Q: The target is a prophage regulatory protein from an unclassified Nitrosomonas: MSLSTAVTPQHHQHTQPSERLLTIAEVAASVGFKSSSIYLKIQQGTFPKPLKIGTASRWRESEVQAWIKKQIQGGA

The starting binder is a nanobody, numbered sequentially along its chain: QVQLVESGGGLVQAGDSLRLSCAASGRTVIFYTMGWFRQAPGKERERVASINLIEGSTDYADSVKGRFTISRDNAKRTLYLQMNTLKPEDTAVYYCAAKTYMGKEYWGQGTQVTVSS

Computed backbone of the complex, before any changes:
């Protein structure tokens, strides 16, 4: 990836094109748990809460990735 | 569905360099590790290089250390293998593979690399 030397700040949350929103199926595939287990972890405060877009739940890829990193680095 | 697609293979002469690419497409799945494997005719598939996408650590087979470099472009979700100082012994089909946190594996269909003397 090449970045130009003159970068204009863009801080619109909905305009961050490198951030993907994951469905529950994509989260499940990424972390290797069933959807029911993911929702239990959310209830217990041990997994990122989804964004609610109407009736749909979506997770930021970066938050799921950070969760994975904590599991590995924490060793527990 | 997640698909891994390799590109950049071809026919080169000994001593040449080649860069392989592996692009992930389809459903977004977060990979924990990715790697390159190769299989020459009549031989078992062997690991060439791997990278931990969370921590950034890399590992290489002894036969390619110092000549090959694995890397990843996070923004493009693309894995690379830079292959320098190629030898006829590097001739093989090269496969991209990825694993999720709990170990589900995804494999590409492979790209042929042929190194002539």
């Amino acid at each position: 990836m090449s970045l130009s030397t003159a970068v204009t700040p863009q801080h619109h949350q909905h305009t961050q094109p490198s951030e993907r929103l994951l469905t529950i199926a994509e989260v499940a595939a990424s972390v290797g748990f069933k959807s029911s287990s993911i929702y239990l972890k959310i209830q217990q405060g041990t997994f990122p809460k989804p964004l609610k877009i109407g009736t749909a739940s979506r997770w930021r890829e970066s938050e799921v990735q950070a969760w994975i990193k904590k599991q590995i680095q924490g060793g527990a | 569905q997640v698909q891994l697609v390799e590109s950049g293979g071809g026919l080169v002469q000994a001593g040449d360099s080649l860069r392989l690419s592996c692009a992930a497409s389809g459903r977004t799945v977060i990979f924990y590790t990715m790697g390159w494997f190769r299989q020459a005719p009549g031989k078992e598939r062997e690991r060439v290089a791997s990278i931990n996408l969370i921590e950034g650590s890399t590992d290489y087979a002894d036969s390619v250390k110092g000549r090959f470099t694995i890397s990843r472009d996070n923004a493009k979700r693309t894995l690379y293998l830079q292959m320098n100082t190629l030898k006829p012994e590097d001739t093989a089909v090269y496969y991209c593979a990825a694993k999720t946190y709990m170990g589900k594996e995804y494999w590409g269909q492979g790209t042929q690399v042929t190194v002539s003397s």

A: The structures are computed, so every effect on binding is a prediction rather than a measurement.

Q: How should the binder mutant I30Q/Y101Q rank against the starting design?

A: Below it, by prediction, so the start remains the reference. In CDR1, I30 nestles among the target's L22, S30, E61, V64, Q65 and I68, while Y101 in CDR3 covers the target's V31, I68, Q71 and I72. The mutant has no reliable placement. Polar glutamines probably suit this largely greasy surface poorly, though neither can be blamed individually.

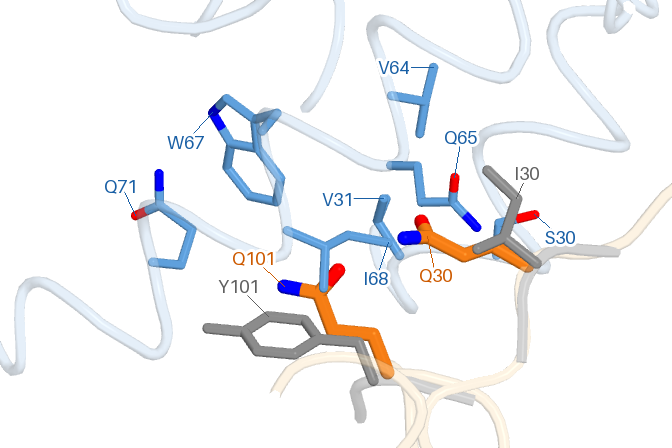
I30Q/Y101Q laid onto the reference pose near target S30, V31 and I68, with old side chains gray, new ones orange and target residues blue. These views use one predicted model apiece and draw its polar contacts as dashes; the text goes by what most predictions agree on, which may be fewer bonds.

Q: I'm worried I54F/Y101V might wreck binding. Should I be?

A: No, it should enhance it greatly, and this mutant becomes the reference. In CDR2, I54 touches the target's I68, K69 and I72; phenylalanine keeps I68 and K69. V101 holds the target's I68 and I72 but gives up V31 and Q71. The binder's framework R77 also gains a hydrogen bond to the backbone of target S18. The contacts alone hardly explain so large a gain, and the credit belongs to the pair.

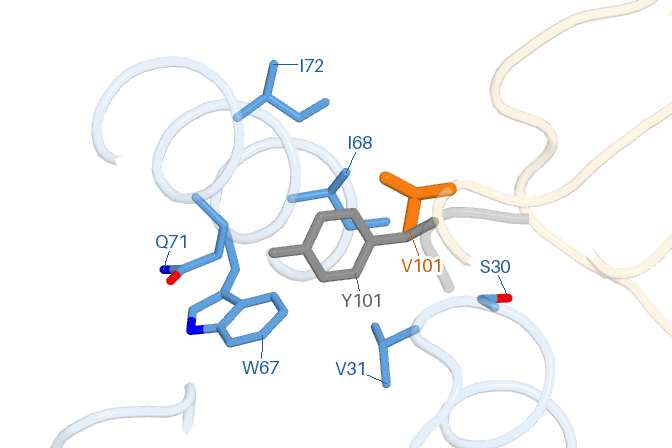
Y101V with target V31, I68, Q71 and I72.

Q: With Y106I, does the binder become less sticky toward the target?

A: Yes, it is predicted to be far less sticky. Y106 in CDR3 only grazes the target's A29, yet the isoleucine mutant finds no dependable pose. So faint a contact doesn't explain the loss; the tyrosine may support the binder's own loop.

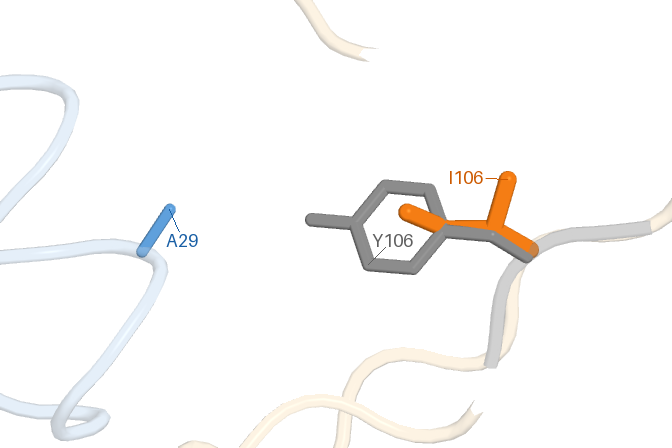
Y106I laid onto the reference pose beside target A29.

Q: Would you keep F54L or drop it?

A: Drop it; predicted binding suffers badly. The binder's F54 lies against I68 and K69 on a target helix, and with leucine the complex becomes uncertain. Leucine is also hydrophobic, so the ring's broad, flat shape may be what matters.

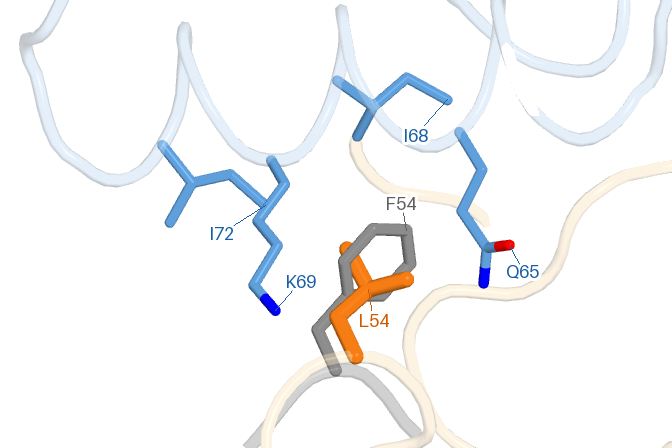
F54L with target Q65, I68, K69 and I72.

Q: Good or bad for binding: F54I?

A: Very bad, in the prediction. Restoring the original isoleucine removes the ring from the target's I68 and K69 and leaves no trustworthy pose. This mutant is simply the start plus V101, so the earlier gain depends on F54. Whether it also needs V101 remains open.

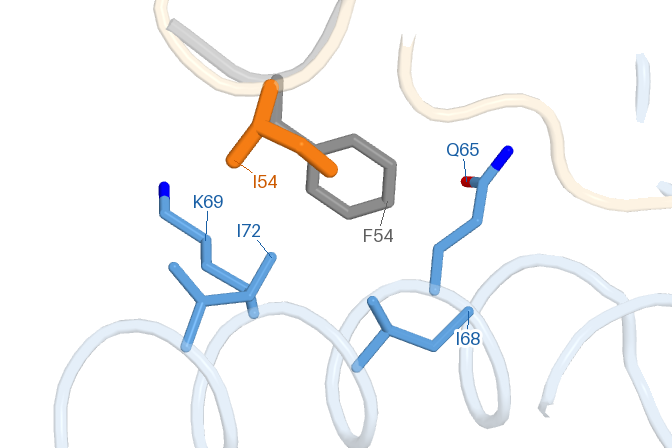
F54I laid onto the reference pose near target I68 and K69.

Q: Does R27S/F54L weaken the interaction?

A: Yes, the modelled interaction weakens sharply. R27 in CDR1 normally rests against the target's E26, and F54 against its I68 and K69, but this mutant cannot be placed with confidence. F54L is already damaging alone, so we learn only that serine fails to rescue it.

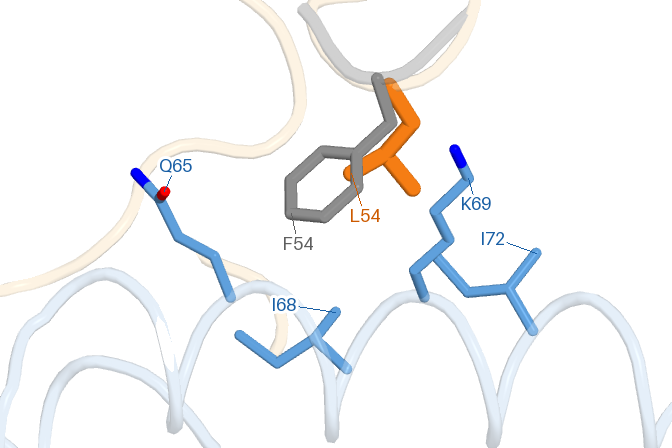
F54L laid onto the reference pose near target Q65, I68 and K69.

Q: Where should R27M rank against the reference?

A: Above it, by prediction, and it is carried forward. The binder's arginine touches the target's E26 without forming a salt bridge. Methionine keeps that contact and adds the target's A25, although the binder's R77 loses its hydrogen bond to target S18. A flexible, uncharged chain seems to suit this helix surface better than a positive charge.

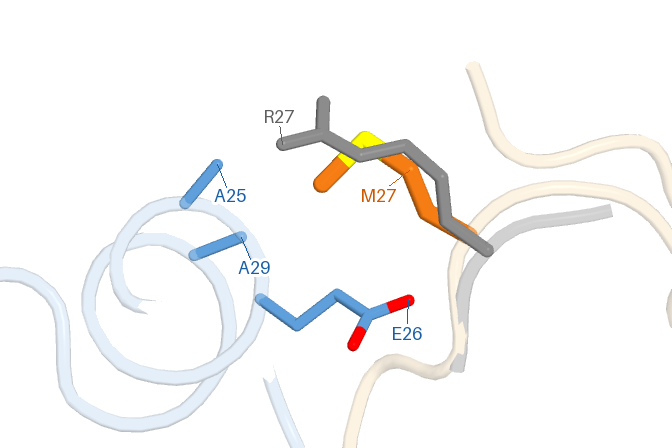
R27M with target A25, E26 and A29.

Q: Should I worry that M102R might wreck binding?

A: Yes, binding is predicted to worsen greatly. M102 in CDR3 leans on G32 in a target loop, and with arginine no convincing pose emerges. The larger, charged side chain may be hard to accommodate in this reference, but that one contact doesn't show why.

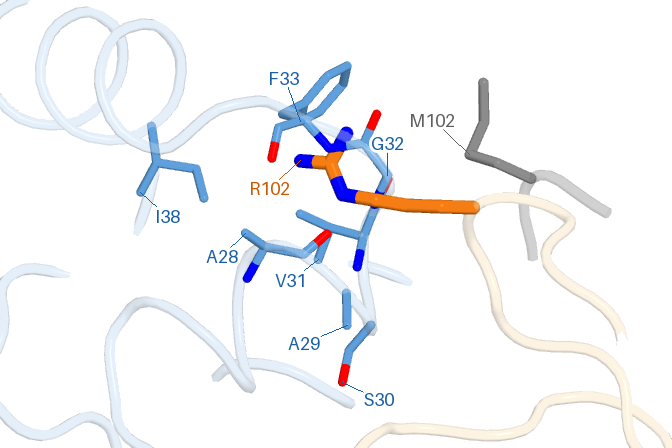
M102R laid onto the reference pose near target V31, G32 and F33.

Q: Does Y32A/T100S make the binder less sticky?

A: Yes, far less, as modelled. Y32 in CDR1 meets the target's I72, while T100 in CDR3 just brushes its A29 and S30. The mutant's placement is unreliable. Removing a ring from a hydrophobic partner is a plausible cost, but its effect cannot be separated from trimming the threonine.

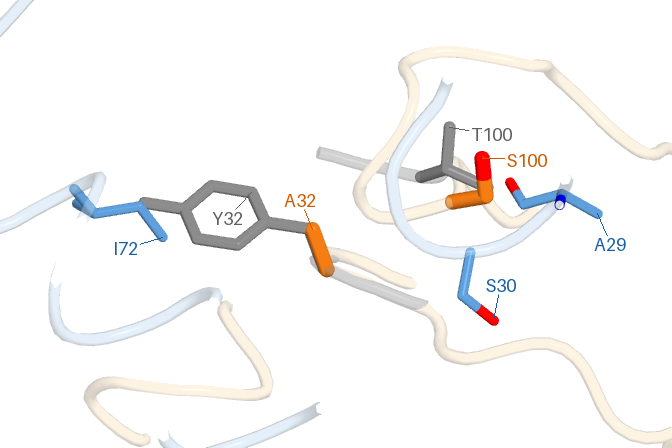
Y32A/T100S laid onto the reference pose near target A29, S30 and I72.

Q: Keep or drop M27R/V101F?

A: Drop it; computed binding falls steeply. Arginine at binder position 27 retains the target's E26 but loses A25, undoing an earlier gain. F101 adds the target's Q71 to the I68 and I72 that valine touches, yet the binder shifts. The ring may be too bulky for the reference arrangement, though the two substitutions share the result.

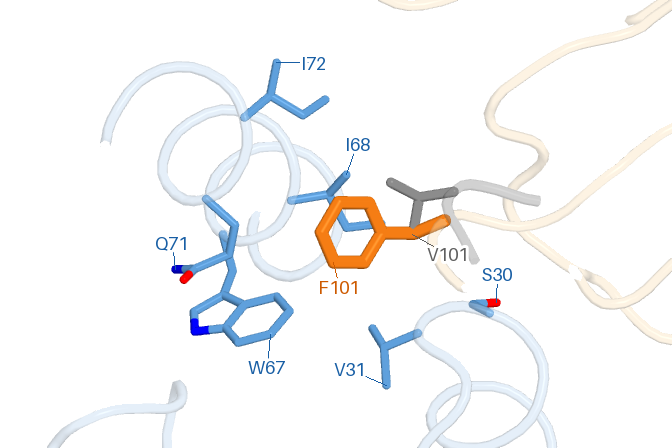
V101F with target V31, I68, Q71 and I72.

Q: Is M27L/F54L good or bad for binding?

A: It is predicted to be very bad. L27 touches the target's E26 but misses A25. F54 spans the target's Q65, I68 and K69 in the current reference, whereas L54 loses I68. A new backbone hydrogen bond from binder A75 to target R20 doesn't compensate. Losing I68 may help explain leucine's poor showing at 54, while L27 cannot be judged separately.

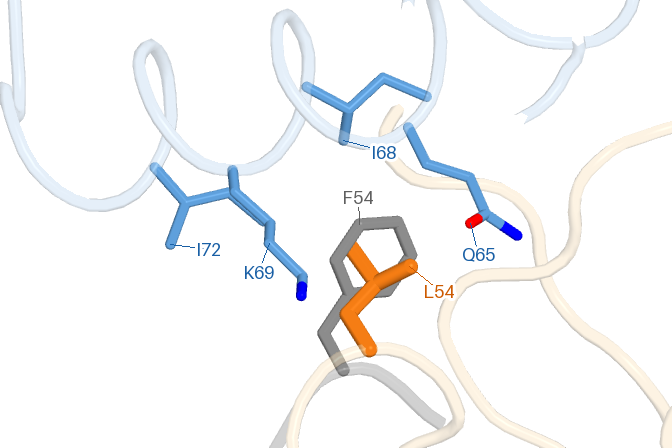
F54L with target Q65, I68, K69 and I72.

Q: Does T28P/Y32P weaken the interaction?

A: Yes, the prediction is much weaker, with no settled pose. T28 in CDR1 touches the target's R20 and L22, hydrogen-bonds to R20 and makes a backbone hydrogen bond to target E26. The binder's Y32 contacts target I72. Proline lacks a backbone NH and restricts the chain, so these substitutions could distort CDR1 as well as remove useful side chains.

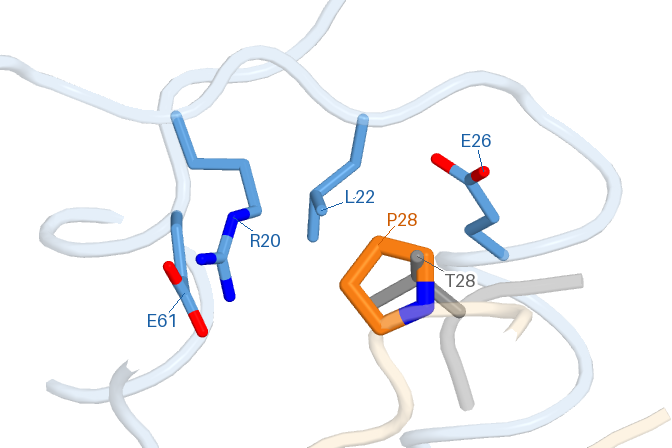
T28P with target R20, L22, E26 and E61.

Q: How should F54I/M102R rank against the reference?

A: Far below it, by prediction. The mutant replaces both the ring beside the target's Q65, I68 and K69 and the methionine beside its G32, and the resulting pose is doubtful. Each substitution is harmful alone, and neither rescues the other.

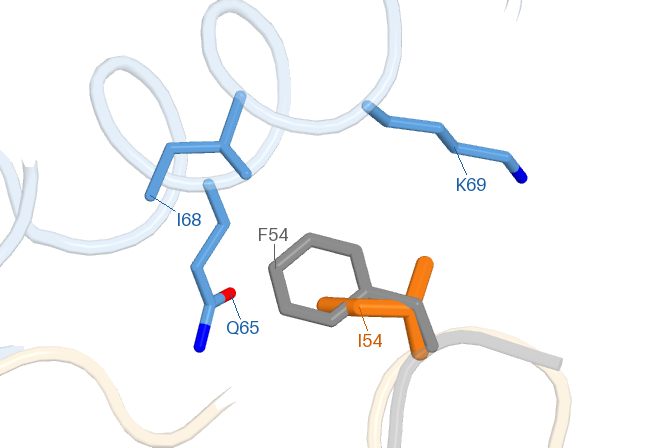
F54I laid onto the reference pose near target Q65, I68 and K69.

Q: Might V101S wreck binding?

A: Yes, a large loss is predicted. The binder's valine sits against the target's I68 and I72, whereas serine only skims those residues and target S30, and the binder moves. A small, polar side chain probably leaves this hydrophobic patch poorly covered.

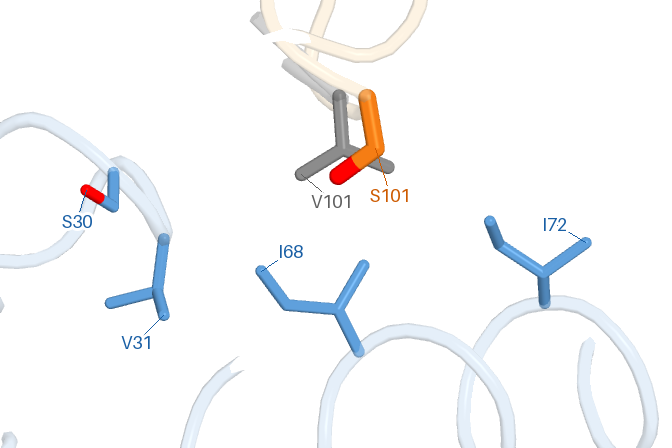
V101S with target S30, V31, I68 and I72.

Q: With T28W/M102R, does the binder become less sticky?

A: No, it is predicted to become stickier, and this is the new reference. W28 keeps threonine's contacts with the target's R20 and L22 and the backbone hydrogen bond to E26. It gives up the hydrogen bond to R20 but reaches target E61 and hydrogen-bonds there. R102 keeps methionine's contact with target G32, adds a hydrogen bond to its backbone and extends to target F33. The binder's R77 also no longer presses against the like-charged target R20.

M102R alone is strongly unfavorable in the same background, so W28 makes the difference, perhaps by steadying a pose in which arginine fits. Without a T28W-only mutant, we cannot say whether R102 helps.

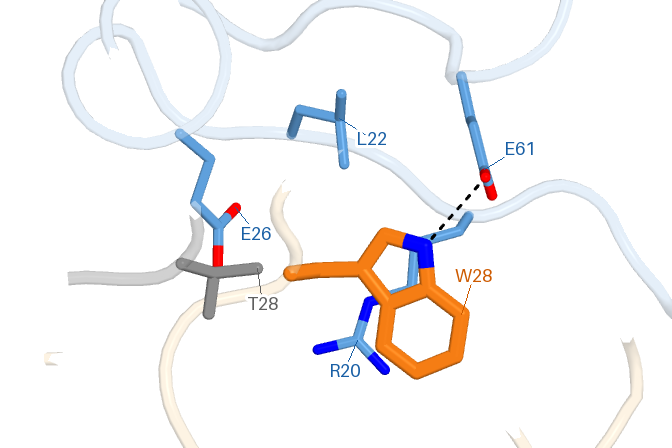
T28W with target R20, L22, E26 and E61.

Q: Would you keep I30W/R102S?

A: Drop it; predicted binding suffers heavily, and the pose becomes uncertain. The binder's I30 is enclosed by target residues including L22, V64 and I68, where tryptophan may be too large. Serine at 102 is probably too short to reproduce arginine's contacts with the target's G32 and F33. Either could account for the loss.

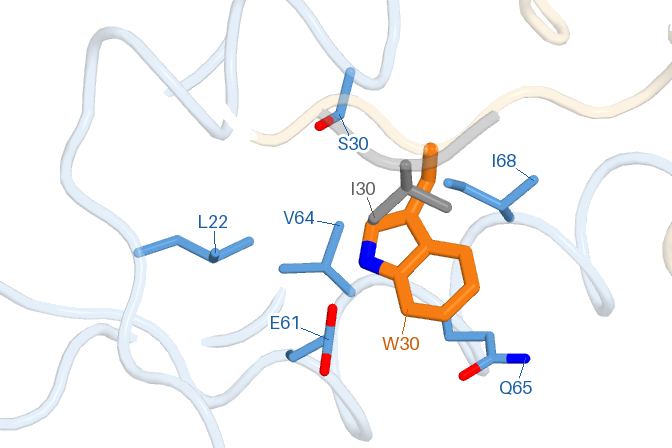
I30W with target L22, S30, E61, V64, Q65 and I68.

Q: Good or bad for binding: F54Y?

A: Very bad, by prediction. Tyrosine only adds a hydroxyl to the ring lying against the target's Q65, I68 and K69, yet no credible pose remains. The hydroxyl may crowd the site or lack a partner; the contacts don't settle it. Being aromatic is evidently not enough.

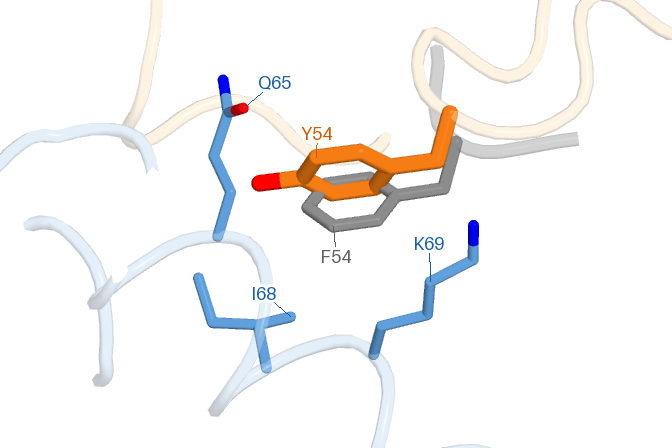
F54Y laid onto the reference pose near target Q65, I68 and K69.

Q: Which design comes out best overall?

A: The one carrying R27M/T28W/I54F/Y101V/M102R. It is predicted to bind far better than the start, with a confidently modelled interface: QVQLVESGGGLVQAGDSLRLSCAASGMWVIFYTMGWFRQAPGKERERVASINLFEGSTDYADSVKGRFTISRDNAKRTLYLQMNTLKPEDTAVYYCAAKTVRGKEYWGQGTQVTVSS

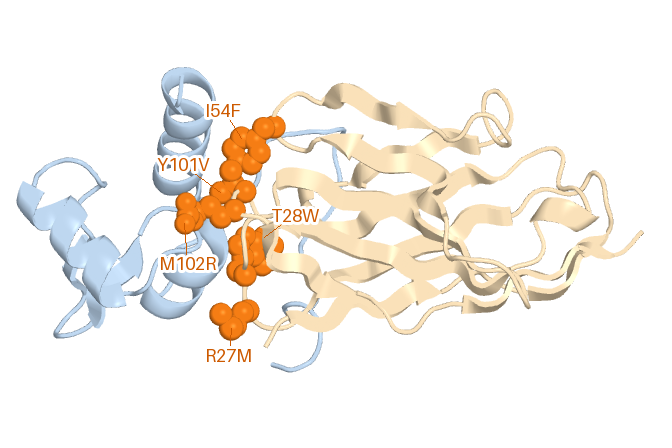
The whole final complex, with the target pale blue, the binder pale orange and side chains that differ from the start as orange spheres.

Q: What does this target want from a binder?

A: The predictions favor well-fitted hydrophobic side chains across its helices. Binder I30 sits centrally among the target's L22, V64 and I68, with a backbone hydrogen bond to target S30. Position 54 favors phenylalanine against the target's Q65, I68 and K69. Position 101 does well with a compact valine against its V31, I68 and I72, and binder Y32 also covers I72.

Around that core, the predictions favor methionine at 27 beside the target's A25 and E26, with binder V29 against target A29. They also favor W28, reaching the target's R20, L22 and E61, paired with R102 at its G32 and F33.

They argue against leucine, isoleucine or tyrosine at 54, serine at 101, isoleucine at 106, and arginine at 102 without W28. Glutamine or tryptophan at 30, glutamine or phenylalanine at 101, loss of Y32 and prolines in CDR1 also look risky, though that evidence comes only from paired substitutions.